# Side-chain edits in a nanobody modelled against a Haladaptatus YD repeat-containing protein

A surface that mixes exposed leucines with charged and polar groups poses a chemical problem: a binder must cover the nonpolar atoms while giving their polar neighbours partners to replace water. Such a site, formed by a helical face and adjoining loops, was the subject of this nanobody (VHH) design run. The target was a YD repeat-containing protein from Haladaptatus, possibly represented by a single domain.

Target sequence: MPHRDSDYTPLSPMATEALTHLRTRFGSSESFTYEQAGRVLREHDIESVLVDDLLETLLLRGYLYEVGDNLRITD

Starting nanobody: QVQLQESGGGLVQAGGSLRLSCAGSGRTISKYFMAWFRQAPGKEREFVSSIEASGKTTVYRDSVKGRFTIARDNAANAVYLQMNSLKPEDTAVYYCAAQEPGSSKLYWGQGTQVTVSS

Backbone model:
């Protein structure tokens, strides 16, 4: 859990699944684009209309972070 | 349903400061994760900063760390973004967003323009 219990608020089930798919596809130190992340989610049958909400959720909750024009998964 | 209204944008010289405010209405924002995003013309909207409901955990985009500070005042039903050492690349419309615990849905304000001139 990236927040270590001090501010524990669980991700929604869909955001948790989205994070899991990204972790399966990308390494912990690997950079990827927003578009690549979205493609991974759509490949796992997440509807396109939800993709932005899920990625923005992961960013604002600190599970993803931006480096330049790319994203990385927080460990 | 929560509604959000940003204010405090404007024209400022590089190196200057602005403080953005986001006023919540319709519902208290005290239980919400609050965030700032921004969008420059012709670019995709990008994450800037967020603060969890208790105020203890904050997240910042790397390019604004040390220059921007997010804060919340639950008694005022508001969130702020203090922006120091502003650069021309910070020019954008800044949007406030709110997210309920356990949800992936974001509620958005209308945005406030920040323009940083050299």
């Amino acid at each position: 859990m990236p927040h270590r219990d001090s501010d524990y608020t669980p991700l929604s089930p869909m955001a948790t699944e989205a994070l899991t798919h990204l972790r399966t596809r990308f390494g912990s130190s690997e950079s990827f684009t927003y578009e690549q992340a979205g493609r991974v989610l759509r490949e796992h049958d997440i509807e396109s209309v939800l993709v932005d909400d899920l990625l923005e959720t992961l960013l604002l909750r600190g599970y993803l972070y931006e480096v330049g024009d790319n994203l990385r998964i927080t460990d | 349903q929560v509604q959000l209204q940003e204010s405090g944008g404007g024209l400022v010289q590089a190196g200057g400061s602005l403080r953005l405010s986001c006023a919540g209405s319709g519902r208290t924002i005290s239980k919400y994760f609050m965030a700032w995003f921004r969008q420059a013309p012709g670019k995709e909207r990008e994450f800037v900063s967020s603060i969890e409901a208790s105020g203890k955990t904050t997240v910042y985009r790397d390019s604004v760390k040390g220059r921007f500070t997010i804060a919340r005042d639950n008694a005022a039903n508001a969130v702020y973004l203090q922006m120091n050492s502003l650069k021309p690349e910070d020019t954008a419309v800044y949007y406030c967003a709110a997210q309920e615990p356990g949800s992936s849905k974001l509620y958005w304000g209308q945005g406030t323009q920040v323009t940083v001139s050299s």

All structures and binding effects were computed from models of the complex, and none was measured. Numbering runs sequentially along each chain and follows no antibody scheme. Edits always refer to the binder, and each mutant was built on and compared with the current lead, the best design up to that point.

In the starting model, binder F33, F47, S50, Q99 and L106 surrounded target L60. In the framework, F37 and W108 lay against target E56, R45 formed a salt bridge with it, and binder R61 paired with target E66.

## E100N/S103T

E100N/S103T was a predicted loss for binding and was discarded. Both CDR3 positions lay at the rim of the interface. Position 100 only grazed target R61 before and after, while T103 kept the serine's faint contacts with target S12 and R61 but left target T57. Removing a negative charge near an arginine may have mattered, although contacts this slight explained little.

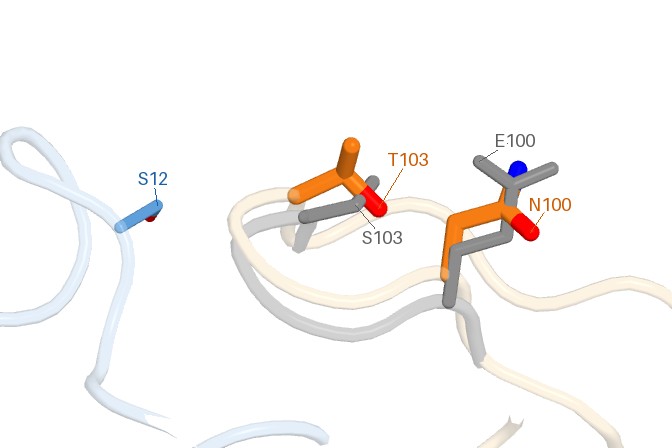
E100N/S103T beside target S12, with old side chains gray, new ones orange and target residues blue, as in all close-ups. In every panel, a dashed line is a polar contact in that particular model; only those that persist from model to model count as bonds in the text.

## F33L/S50R

Swapped into the current lead, F33L/S50R severely impaired modelled binding, and no reliable complex emerged. F33 in CDR1 had covered target T9, L60 and R61, while S50 in CDR2 had touched target L60 and hydrogen-bonded to its backbone. A long, cationic arginine probably fitted poorly there, close to target R61, but its effect was not separated from that of the leucine.

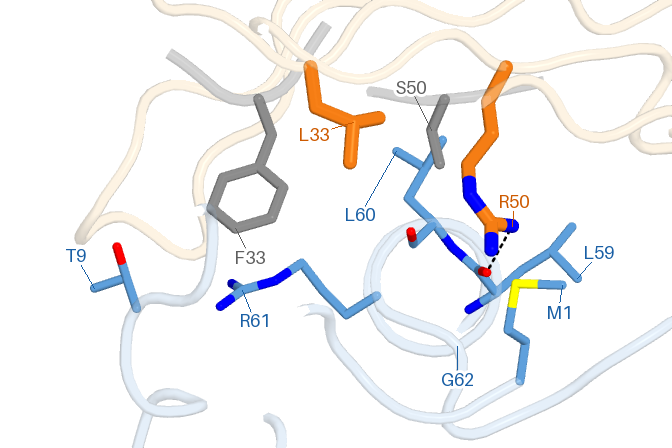
F33L/S50R with target T9, L59, L60, R61 and G62.

## G102N/S103Y

The model suggested that G102N/S103Y did not affect recognition of the target, and the current lead was retained. These CDR3 residues had brushed the target around S12 and R61. Afterwards, N102 skimmed only target S12 and Y103 only target R61, while the backbone of binder P101 gained a hydrogen bond to that arginine. This edge apparently had room for larger side chains but offered them little.

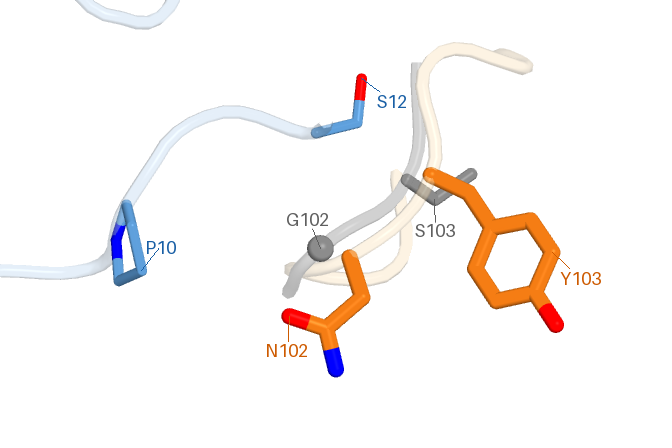
G102N/S103Y with target P10 and S12.

## Q99Y/S104Q

Q99Y/S104Q was a large predicted loss for binding, leaving the nanobody's placement uncertain. In CDR3, Q99 had hydrogen-bonded to target T57 and R61 and rested against target L60. Binder S104 had bonded to target S12 and, through its backbone, to target T57. Both edits added bulk, and either could have disrupted this polar network.

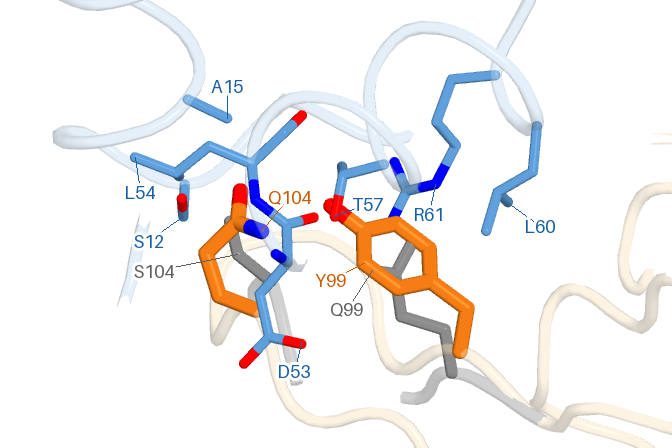
Q99Y/S104Q overlaid on the earlier design's pose, with target S12, T57, L60 and R61.

## T57K/Q99H

In the current lead, T57K/Q99H left computed binding essentially unaltered and was not adopted. Binder T57 in CDR2 had made no steady contact, and the lysine merely grazed target R61. H99 lost the hydrogen bond to target T57 but kept one to target R61, lying against both that residue and L60. Binder A35 also reached target L60. Histidine thus seemed an adequate polar substitute for glutamine.

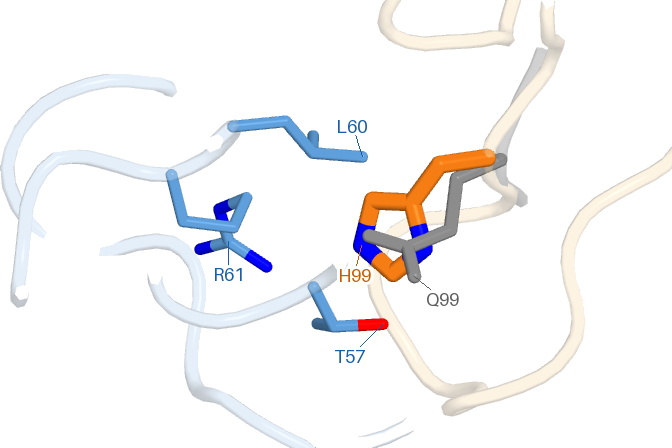
Q99H with target T57, L60 and R61.

## F33D/Q99M

Modelling indicated that F33D/Q99M greatly hindered recognition, with no dependable binding mode found. Aspartate put a charge where the phenyl ring had covered target T9, L60 and R61. Methionine could not reproduce the glutamine's hydrogen bonds to target T57 and R61. Either mismatch might have accounted for the result.

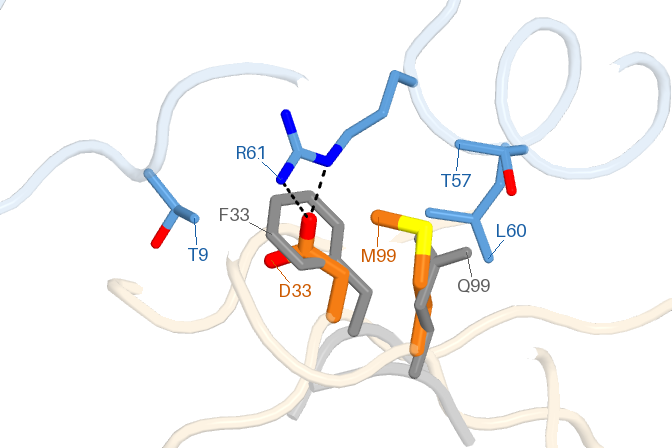
F33D/Q99M with target T9, T57, L60 and R61.

## Q99E/K105R

Q99E/K105R was a predicted gain for binding and became the current lead. E99 exchanged the glutamine's hydrogen bonds for a salt bridge with target R61 while staying against target L60. Position 105, also in CDR3, only brushed target D53 as either lysine or arginine. Binder A35 gained contact with target L60, and F33 lost its hold on target T9. The new charge pair was the likeliest cause, although it was not tested alone.

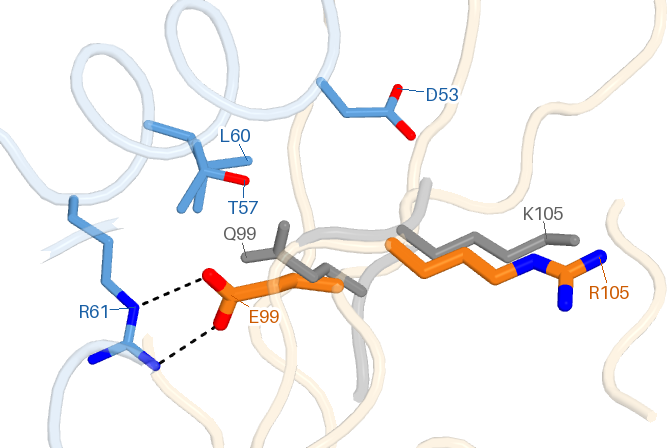
Q99E/K105R with target D53, T57, L60 and R61.

## F33W/S54V

Introducing F33W/S54V sharply impaired predicted binding, and the complex could not be modelled with confidence. F33 now sat against target Y8, L60 and R61, where the larger indole may not have fitted. S54 in CDR2 had no steady partner to lose, so its contacts offered no explanation.

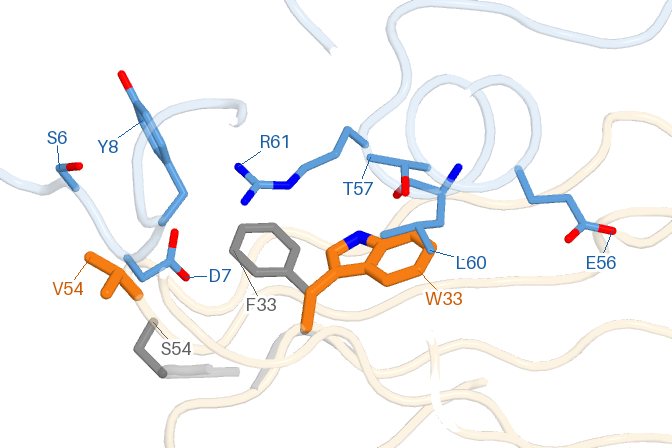
F33W/S54V overlaid on the earlier design's pose, with target D7, Y8, L60 and R61.

## S50F/S54N

According to the model, S50F/S54N strongly hindered recognition and gave no trustworthy pose. Phenylalanine removed the hydroxyl of S50, which had bonded to the backbone of target L60, and put a ring in its place. As with arginine earlier, crowding at position 50 was plausible. The effect of asparagine at the previously unengaged position 54 could not be read from this mutant.

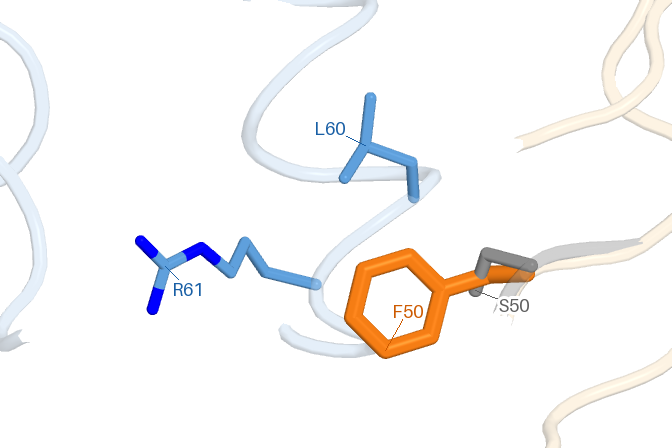
S50F overlaid on the earlier design's pose, with target L60 and R61.

## E52N/S54H

E52N/S54H was a major computed loss for binding, with no convincing complex. In CDR2, E52 had only skimmed target D7 and Y8, and S54 had made no lasting contact. These sparse interactions did not explain so large a change.

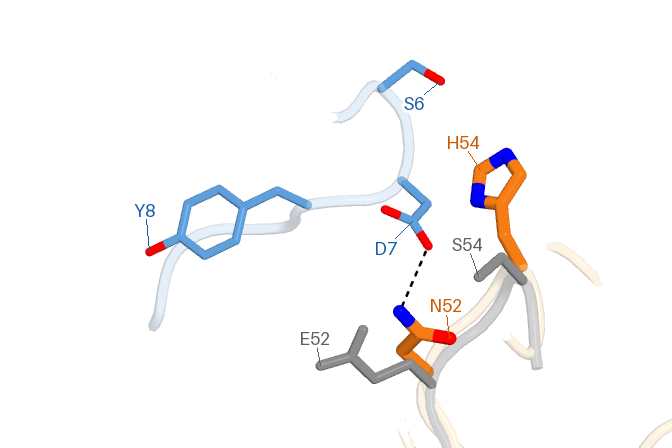
E52N/S54H with target S6, D7 and Y8.

## G55F/K56R

Placed in the current lead, G55F/K56R badly impaired modelled binding and left the docking unresolved. G55 had no steady target contact, and K56 only grazed target D7. Arginine preserved the charge, so the loss of glycine was the more suspect edit: glycine permits backbone angles that a CDR2 turn may need.

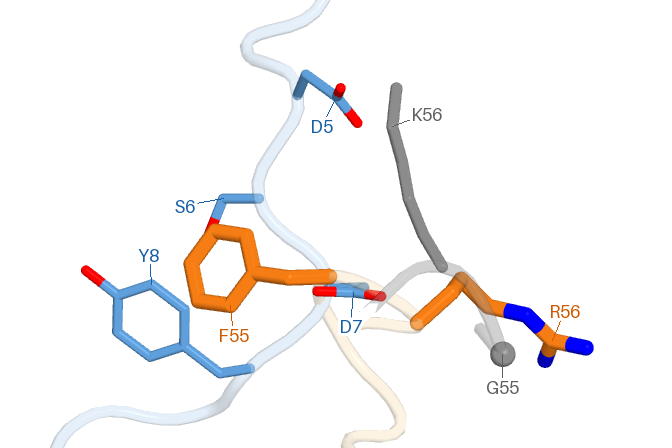
G55F/K56R overlaid on the earlier design's pose, with target D5, S6, D7 and Y8.

## G55F/S104R

The model suggested that G55F/S104R severely hindered recognition, again without a reliable pose. Binder S104 had nestled against target T57 and hydrogen-bonded to it and to target S12, in a space that arginine probably overfilled. Because the preceding mutant also carried G55F, the loss could not be assigned to position 104.

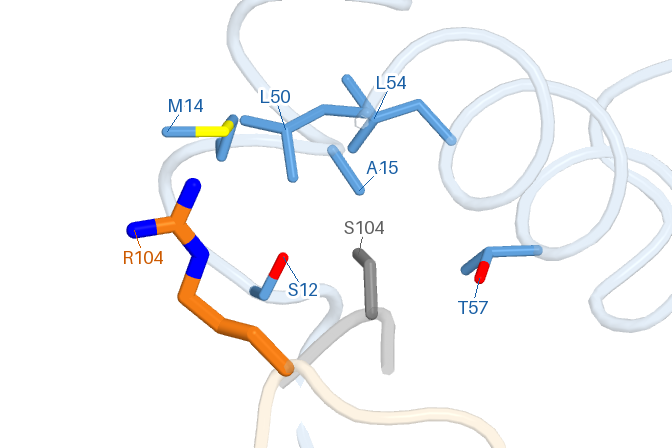
S104R overlaid on the earlier design's pose, with target S12, M14, A15, L50, L54 and T57.

## E52D/S104D

E52D/S104D was a large predicted loss for binding, although a complex was still obtained. The shorter D52 lost its light contact with target D7 and Y8, and binder V59 left target G62. D104 kept the serine's interactions, adding a hydrogen bond to the backbone of target S12 and contact with target A15. The cost of stripping water from an unpaired carboxylate may have outweighed these additions.

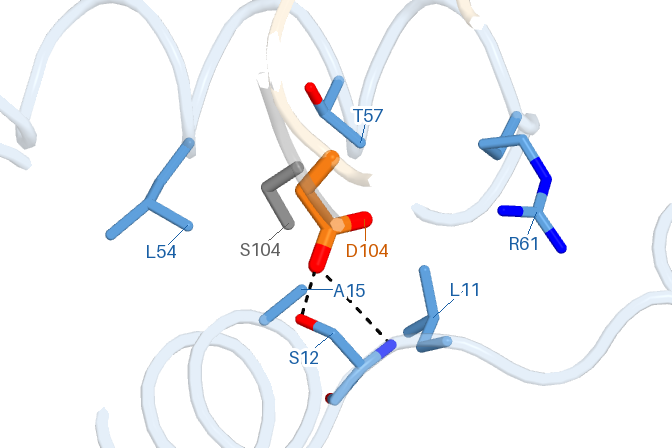
S104D with target L11, S12, A15, L54, T57 and R61.

## F33V/S54N

Swapped into the current lead, F33V/S54N boosted predicted binding and was carried forward. V33 gave up target Y8 but still met target L60 and R61, and N54 formed a new hydrogen bond to the backbone of target D7. Binder E52 gained hydrogen bonds to the side chain and backbone of target T9, and binder F37 reached target L60 as E99 left it.

The compact valine may have let CDR2 settle against the target's N-terminal loop, though neither edit was isolated. Since S54N was compatible with a gain here, S50F became the likelier cause of that earlier pair's loss.

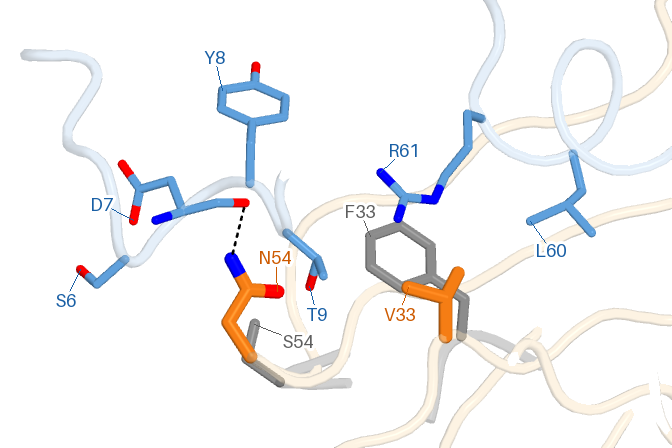
F33V/S54N with target D7, Y8, T9, L60 and R61.

## T58L/S104A

Modelling indicated that T58L/S104A enhanced recognition, and this mutant became the current lead. A104 traded the serine's hydrogen bonds to target S12 and T57 for nonpolar contact with target M14 and L50, and the backbone of binder L106 gained a hydrogen bond to target D53. In CDR2, the previously unengaged position 58 only brushed target L60 and R61 as leucine.

The gain came despite the loss of a salt bridge between binder E52 and target R61, a hydrogen bond from binder T57 to the target D7 backbone, and contact between binder V59 and target G62. A better-seated CDR3 was a plausible but unproven explanation.

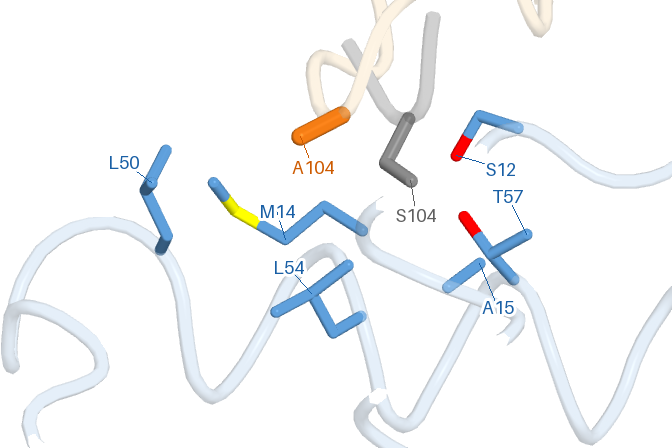
S104A with target S12, M14, A15, L50, L54 and T57.

## V33I/E99L

V33I/E99L was a substantial computed loss for binding. I33 touched the same target residues as valine did by this stage: T9, L60 and R61. L99 lay against target T57 and R61 but could not form the salt bridge. Binder E52 also lost its close fit against target T9, A104 left target M14, and L106 lost its hydrogen bond to target D53. Depriving the target arginine of its counter-charge was the probable cause, although the larger isoleucine may have contributed.

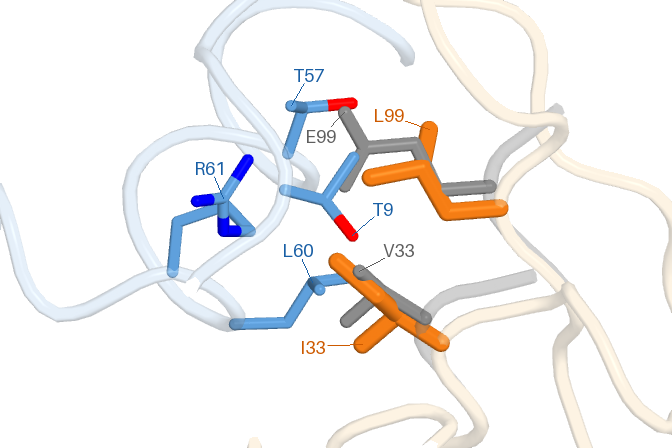
V33I/E99L with target T9, T57, L60 and R61.

## A35V/R105G

In the current lead, A35V/R105G greatly impaired modelled binding, and no credible arrangement was found. A35 in CDR1 had sat against target L60, where a branched side chain might have clashed. Glycine removed the contact that R105 now made with target L50 and may also have loosened CDR3.

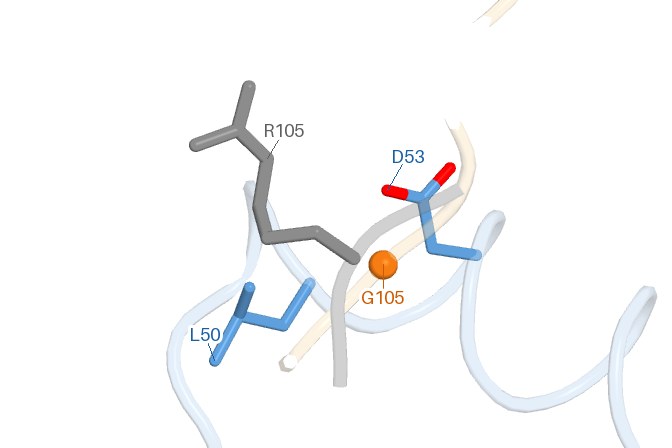
R105G overlaid on the earlier design's pose, with target L50 and D53.

## S103N/L106T

The model suggested that S103N/L106T strongly hindered recognition, leaving the binding mode undetermined. Binder S103 had used its backbone to bond to target S12, which asparagine could in principle also do. L106 had bonded to target D53 through its backbone and spanned target D53, E56 and L60. The shorter, more polar threonine probably covered that helical face less well.

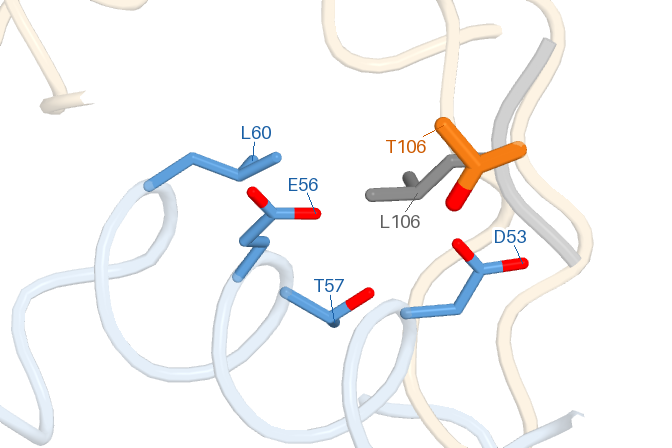
L106T overlaid on the earlier design's pose, with target D53, E56, T57 and L60.

## The resulting design and the site's preferences

The best design combined Q99E/K105R, F33V/S54N and T58L/S104A. Its interface was modelled with confidence, and its predicted binding was far better than that of the starting nanobody.

Final nanobody: QVQLQESGGGLVQAGGSLRLSCAGSGRTISKYVMAWFRQAPGKEREFVSSIEANGKTLVYRDSVKGRFTIARDNAANAVYLQMNSLKPEDTAVYYCAAEEPGSARLYWGQGTQVTVSS

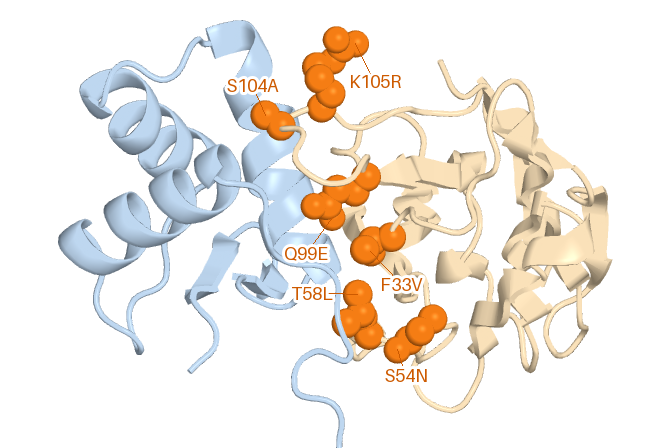
The final complex, with the target pale blue, the binder pale orange and side chains that differ from the start as orange spheres.

The predictions favored a close-fitting, mostly nonpolar enclosure of target L60, built from binder V33, A35, F37, F47 and L106, with a small S50 bonding to the target backbone. Around it they favored complementary charges: binder E99 against target R61 and, in the unedited framework, binder R45 and R61 against target E56 and E66. Polar E52 and N54 suited the target loop from D7 to T9, while a small, uncharged A104 and the long R105 suited the patch formed by target M14 and L50.

The predictions disfavored mutants with added bulk at binder positions 35 or 50, a large or charged residue at 104, or a side chain at 99 unable to form a polar bond with target R61. Mutants that replaced G55 or E52, or shortened R105 or L106, also fared poorly. Because every edit was made as one of a pair, these preferences remained inferences about individual positions.